The target is a head-tail connector protein from an unclassified Xanthobacter, or possibly one domain of it.

Target sequence: MWRFTSVAAPAIEPVSLSDARRQCNLLPDETEFDGQLGALILVARNHIEVTSGLYFGSRAVTVSSGVFSDLARLPVAPVTAVTSLSYTDAGGVEQEIPSRDYVLANHDQHGIEQSITPPPGERWPAAPSGARIILTVQAGFDPTPPDVQHAMLMWIDQAFRTREPTKVDGWTTLDSLLCNYRRGA

Starting minibinder: SERERVKEMLKRFYGEDQALIFEQRLRDVFAADLKEKGQDTEEEIQRQVLIMLKIALPLALASQ

Predicted starting complex, target first:
Amino acid sequence: MWRFTSVAAPAIEPVSLSDARRQCNLLPDETEFDGQLGALILVARNHIEVTSGLYFGSRAVTVSSGVFSDLARLPVAPVTAVTSLSYTDAGGVEQEIPSRDYVLANHDQHGIEQSITPPPGERWPAAPSGARIILTVQAGFDPTPPDVQHAMLMWIDQAFRTREPTKVDGWTTLDSLLCNYRRGA
Amino acid sequence: SERERVKEMLKRFYGEDQALIFEQRLRDVFAADLKEKGQDTEEEIQRQVLIMLKIALPLALASQ
């Protein structure tokens, strides 16, 4: 089972404050509401990431597992680079697996279904019971798909205009779009 | 309290780890914004965060 050790914030949000101001009919220099708009961008991104199992905006992610076989299905997507893969050996020492000793494999055209495997004919190192497998990757769509960006901006505009938590509609339009990007459980 | 109830519901839908990260990032956004405006008291930061948690809750519920 995968555990998330750290997840960085994306370097660039899926939609910009400038785009959010424009969507909400604010002037480019009307920055008074940037706190609220920034928070709404975060709400929207958190929702789509948690519900889809995908990251929008590239970021560093570190995860851990107790078994190498969990690498057959990565816990984040889309992975664009593997930064490091390591494990704790029988002596309790962290051993880095060099990049030539694993392969990032894509099983679909969008990079949603991915695995890390040993090279053909190779096996993972022997690991003790309760070993700690540590994977650090760069993950997330960059750029965020335009249809997702558009749906986020539409929701942000609606949430911004209503300003009342009980009157903000759910996200059925974006949830429908996300079914094309979702990862299976 | 209302705050604790909202937080507990978000933990159920987003999971404890993701809900805590989400709240902390909201706090960071408002702390920076309010500091620029000279209004960065803990009370005001928590008030703004609660408003956003309340906006996120119907969104999370609709995803069920």

All structures and effects on binding described here are computed predictions, not laboratory measurements.

Is the F22L/L26N variant predicted to be the better binder? No, it is predicted to be comparable, so the parent sequence stays. Both mutations sit in the binder's second helix. Leucine at 22 covers the target's L42, V43 and N46 just as phenylalanine does, while the polar N26 keeps the target's A39 but lets go of L42. An aromatic ring at 22 seems dispensable.

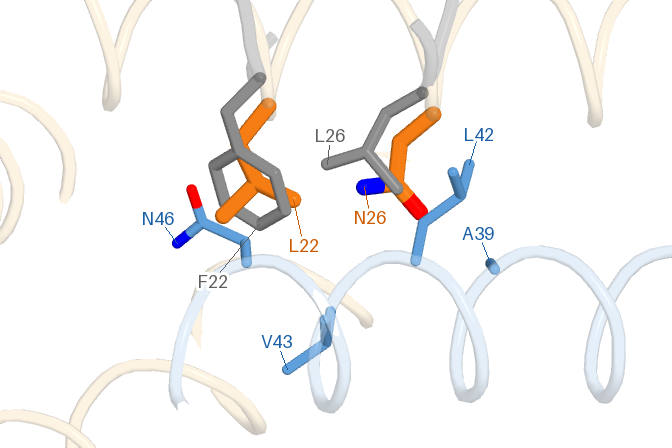
F22L and L26N beside the target's A39, L42, V43 and N46, with old side chains gray, new ones orange and target residues blue. These views use one predicted model apiece and draw its polar contacts as dashes; the text goes by what most predictions agree on, which may be fewer bonds.

Up, down or flat: how does K37I/A62N affect predicted binding? Down, and the pair is dropped. The binder's K37 hydrogen-bonds to the backbone of the target's E32, which an isoleucine side chain cannot do. N62, in the third helix, gains contact with the target's W171. The lost bond may be the cost, but neither mutation is tried alone.

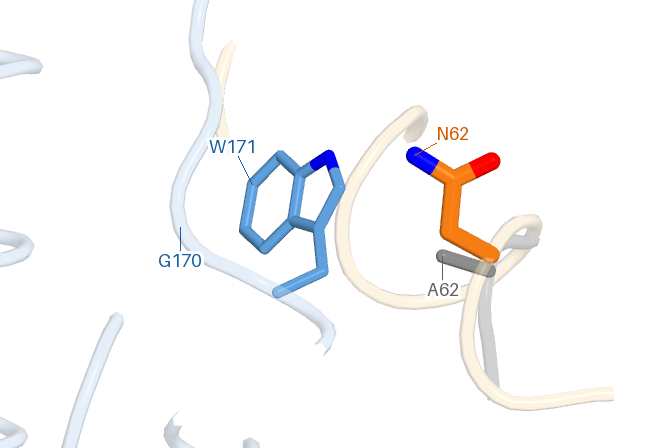
A62N near the target's G170 and W171.

Can F22V be made without an expected loss of binding? Yes, binding should hold steady, though the parent is retained. The short valine reaches only the target's N46, giving up L42 and V43. The binder's A56 now meets V43, which perhaps compensates.

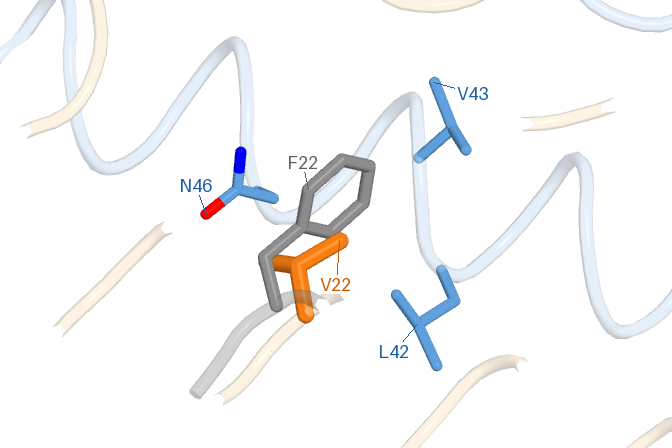
F22V with the target's L42, V43 and N46.

Is I55V predicted to improve on the parent sequence? No, it comes out comparable and is set aside. One carbon smaller, this third-helix residue still touches the target's W155 and P165 but no longer L40 or V168. A modest hydrophobic side chain appears sufficient here.

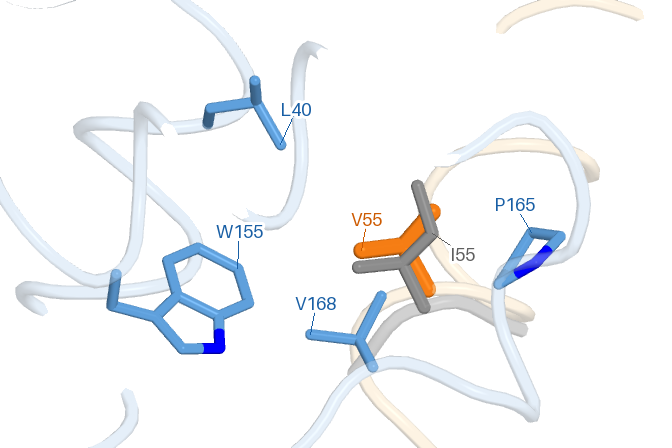
I55V among the target's L40, W155, P165 and V168.

Does M52F/L59I send predicted binding up, down or nowhere? Sharply down, so it is discarded. The binder shifts on the target, with F52 losing the target's Q36 and I59 losing H47, though gaining a backbone hydrogen bond to W171. The binder's I55 also leaves the target's L40 and W155. A rigid ring and a β-branched side chain may fit this hydrophobic surface less well than methionine and leucine.

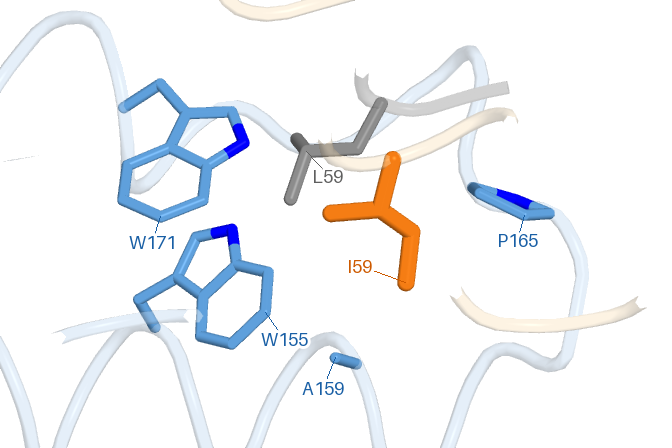
L59I with the target's W155, A159, P165 and W171, the old binder overlaid on the new pose.

Can K54E go in without costing predicted binding? Yes, the model shows little change, and the parent stays. The third helix's K54 only grazes the target's P165, and glutamate settles against it. Proline offers no charge to pair with, which may be why the reversal matters so little.

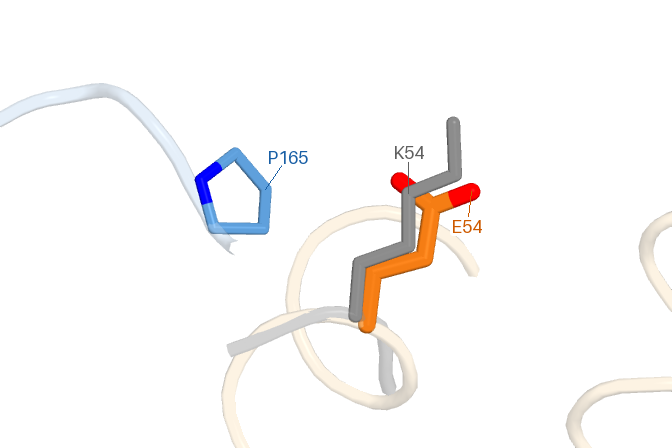
K54E next to the target's P165.

Is M52F/K54D predicted to be the better binder? No, it is predicted to be far worse and is rejected. Again the pose shifts, F52 loses the target's Q36, and the binder's I55 parts from L40. D54 makes no lasting contact. Since an acid at 54 is tolerated in the previous step, the recurring M52F is the likelier cause, although it is never isolated.

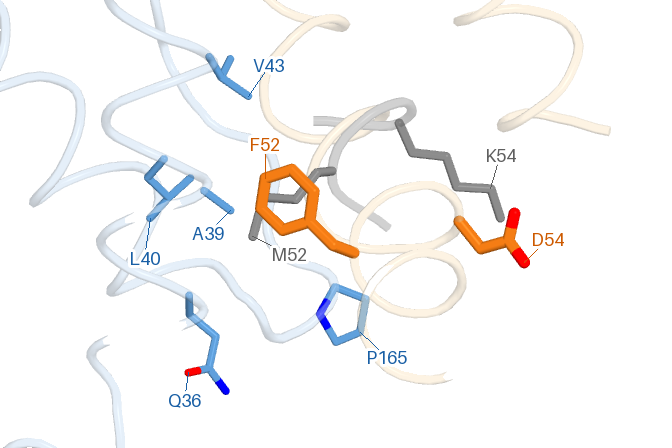
M52F and K54D with the target's Q36, A39, L40, V43 and P165.

Up, down or flat: what does R25E do to modelled binding? Flat, leaving the parent in place. In the second helix, R25 hydrogen-bonds to the backbone of the target's V7 and A8 but lies near the like-charged R45. Glutamate forms a salt bridge with R45, yet gives up those backbone bonds and approaches the target's acidic E13. The gains and losses plausibly cancel.

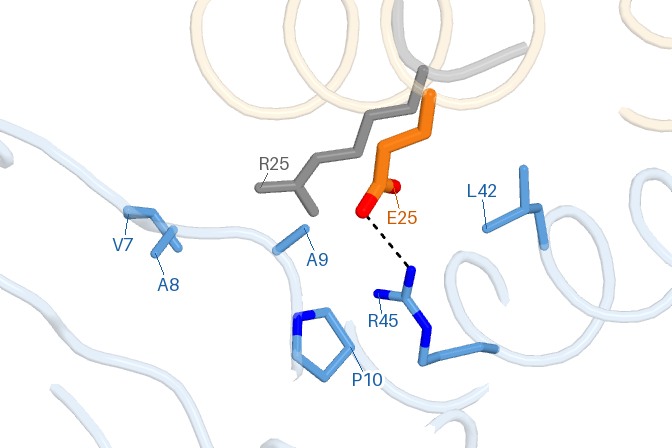
R25E with the target's V7, A8, A9, L42 and R45.

Is binding expected to survive D33Y? Yes, it should hold steady, but the mutation is not kept. Position 33, in the second helix, trades a hydrogen bond to the target's G35 backbone for one to the E32 backbone, which the binder's K37 relinquishes. The binder's D17 also gains a salt bridge to the target's R3 and a bond to the F4 backbone, without net benefit.

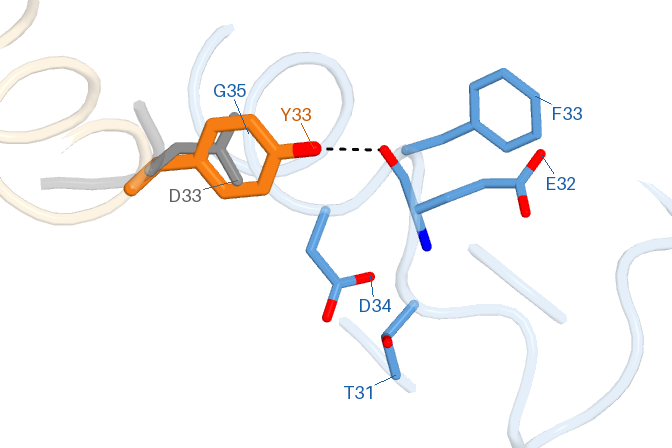
D33Y beside the target's E32, D34 and G35.

Is K37R predicted to bind better? No, about the same, so the parent continues. Arginine preserves the hydrogen bond to the target's E32 backbone and also rests against that residue. Either long, basic donor seems to serve. The binder's D17 again engages the target's R3 and F4.

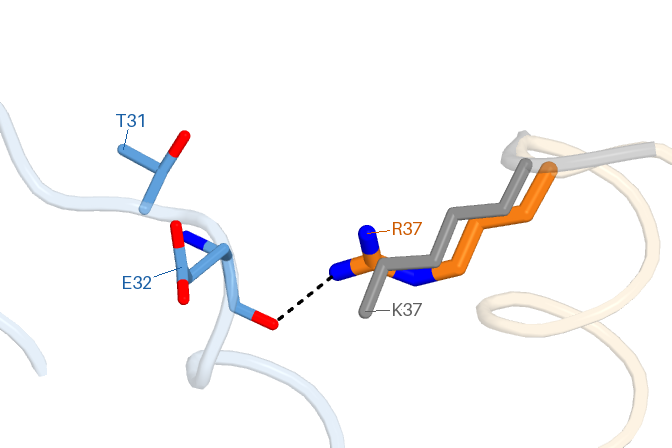
K37R near the target's T31 and E32.

Which way does L26E/A56L move predicted binding? Steeply down, and both mutations are abandoned. E26 still lies against the target's A39 and L42, putting a charge on a nonpolar patch. The binder's A56 just brushes the target's V43, whereas the larger leucine skims N46 and H47, and the binder's I55 loses L40. Partial burial of the charge, crowding or both could be responsible.

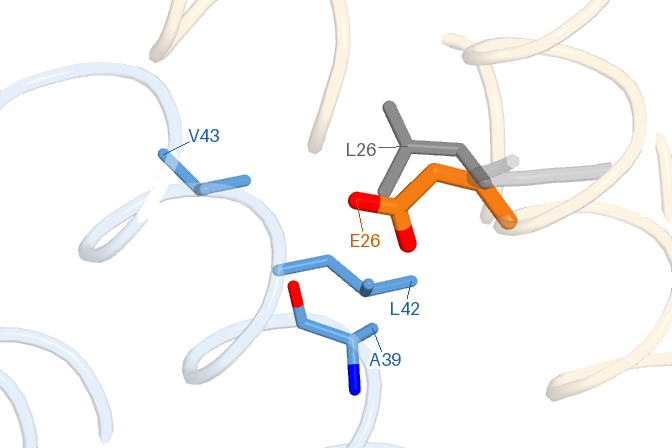
L26E with the target's A39, L42 and V43.

Can F22Y/L59Q be introduced without an expected loss? No, binding likely drops, so the parent stands. Y22 loses the target's V43, while Q59 leaves H47 and W155 and touches G170 and W171. Position 22 tolerates other substitutions, so suspicion falls on the polar glutamine replacing a leucine among aromatic rings, though tyrosine may contribute.

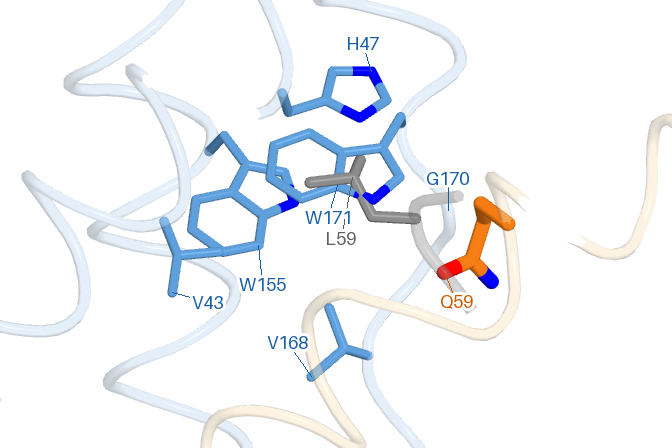
L59Q with the target's H47, W155, G170 and W171.

Is R25Q predicted to be the better binder? Yes, it is predicted to be better and becomes the parent sequence. Glutamine retains the hydrogen bond to the target's V7 backbone and the contacts with A9 and L42, while shedding the positive charge near R45. Unlike glutamate, it can donate a hydrogen bond and brings no charge toward the target's E13, which may explain the difference. The binder's D17 engages the target's R3 and F4 too, but that brings no clear gain in earlier steps.

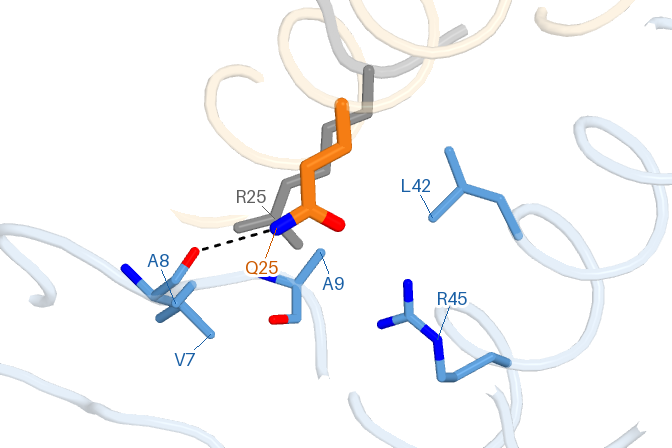
R25Q with the target's V7, A8, A9, L42 and R45.

Up, down or flat: how does Y14E/D33G affect computed binding? Far down, so the R25Q parent remains. Y14, in the first helix, lies against the target's V50 and here hydrogen-bonds to H47. Glutamate keeps V50 but bonds to N46 instead. G33 loses the target's G35, and glycine may also loosen the helix. The binder's D17 releases the target's R3 and F4. The two mutations' shares cannot be separated.

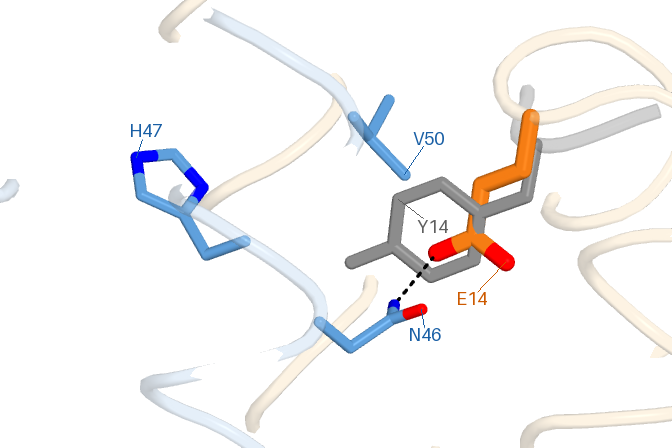
Y14E with the target's N46, H47 and V50.

Can Q18Y be made without weakening predicted binding? No, a large drop is expected, and it is left out. The second helix's Q18 touches the target's F4 and V50, but tyrosine keeps only V50, and the neighbouring D17 loses the target's R3 and F4. The stiff ring probably fits poorly beside this target strand.

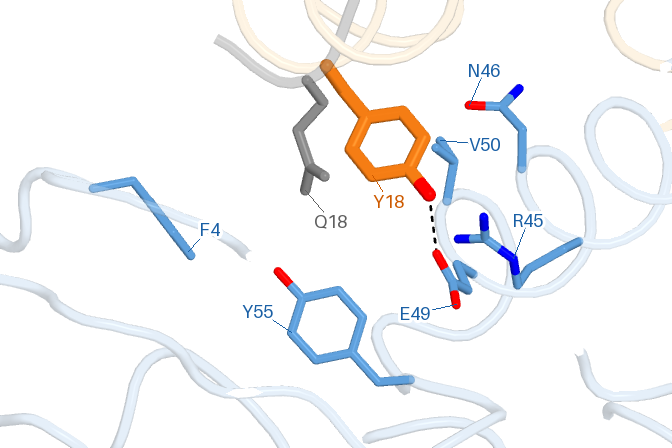
Q18Y with the target's F4, N46, V50 and Y55.

Is K54R/L59R predicted to beat the parent sequence? No, it is predicted to be worse and goes no further. R54 leans on the target's P165, but R59 abandons H47, W155 and W171 and merely grazes K167, V168 and T172. The binder's Y14 and D17 lose hydrogen bonds as well. A charged residue at 59 seems ill suited to the aromatic cluster, though R54 is not tested alone.

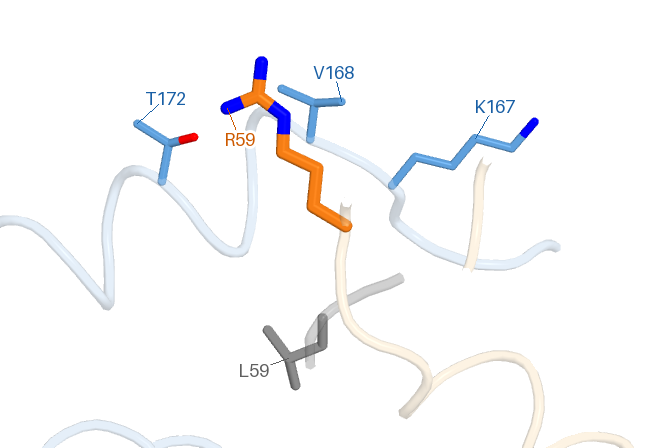
L59R near the target's K167, V168 and T172, the old binder overlaid on the new pose.

Does Q18L/K54L take predicted binding up, down or nowhere? It stays flat, and the parent is unchanged. Leucine at 18 preserves contact with the target's F4 and V50, suggesting that shape matters more here than glutamine's amide. L54 has no steady partner on the target.

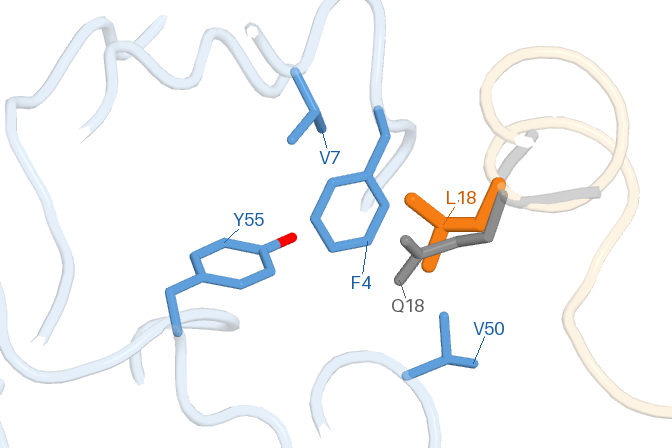
Q18L with the target's F4, V7, V50 and Y55.

Can Q18R/V29H be made without an expected loss of binding? Yes, binding should improve, and both mutations are carried forward. R18 keeps the target's F4 and V50, adds V7 and hydrogen-bonds to Y55. Farther along the second helix, V29 touches only the target's A39, whereas histidine lies across G35, G38 and A39 and hydrogen-bonds to the G35 and A39 backbone. Glycines leave that backbone accessible, which likely suits a polar ring. Either mutation, or both, could supply the gain.

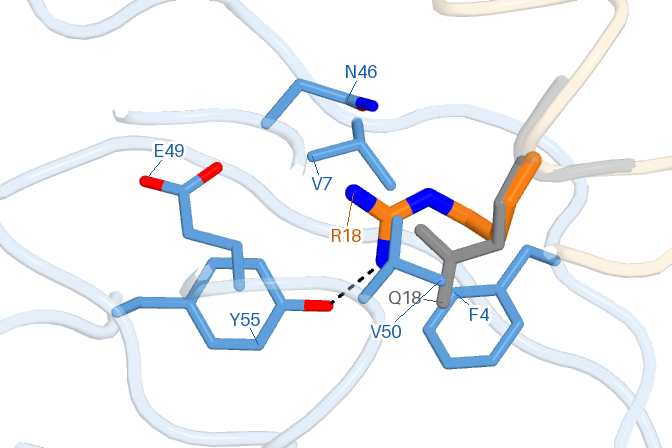
Q18R with the target's F4, V7, V50 and Y55.

The best design overall combines Q18R, R25Q and V29H, has a confidently modelled interface, and is predicted to bind far better than the start.

Final sequence: SERERVKEMLKRFYGEDRALIFEQQLRDHFAADLKEKGQDTEEEIQRQVLIMLKIALPLALASQ

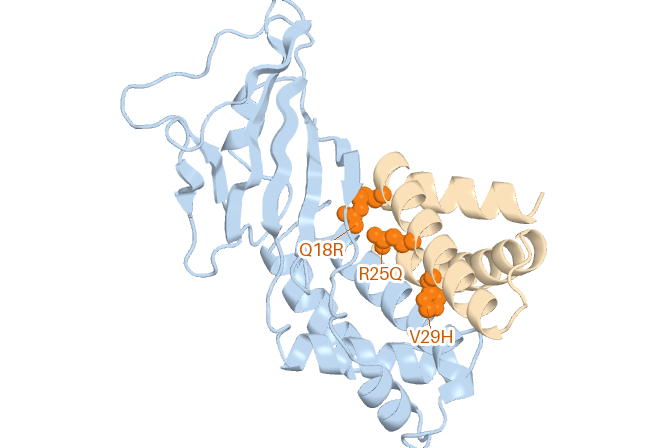
The final complex, with the target pale blue, the binder pale orange and the side chains that differ from the start as orange spheres.

The predictions favor a hydrophobic centre with polar edges. At the centre, the binder's M52, I55 and L59 cover the target's L40, V43, W155 and W171, while F22, L26 and F30 meet the helix bearing A39 and L42. Smaller nonpolar residues pass at 22 and 55, and position 54 appears permissive. Around this centre, the model favors a neutral hydrogen-bond donor at 25 facing the target's V7 backbone, along with the pairing of long, flexible R18 toward Y55 and H29 against G35 and A39. The binder's Y14 by the target's H47 and D17 by R3 complete the edge.

The clearest thing to avoid is tyrosine at 18. On the weaker evidence of paired mutations, the predictions also discourage phenylalanine at 52, replacing L59, and the combinations L26E/A56L, Y14E/D33G and K37I/A62N.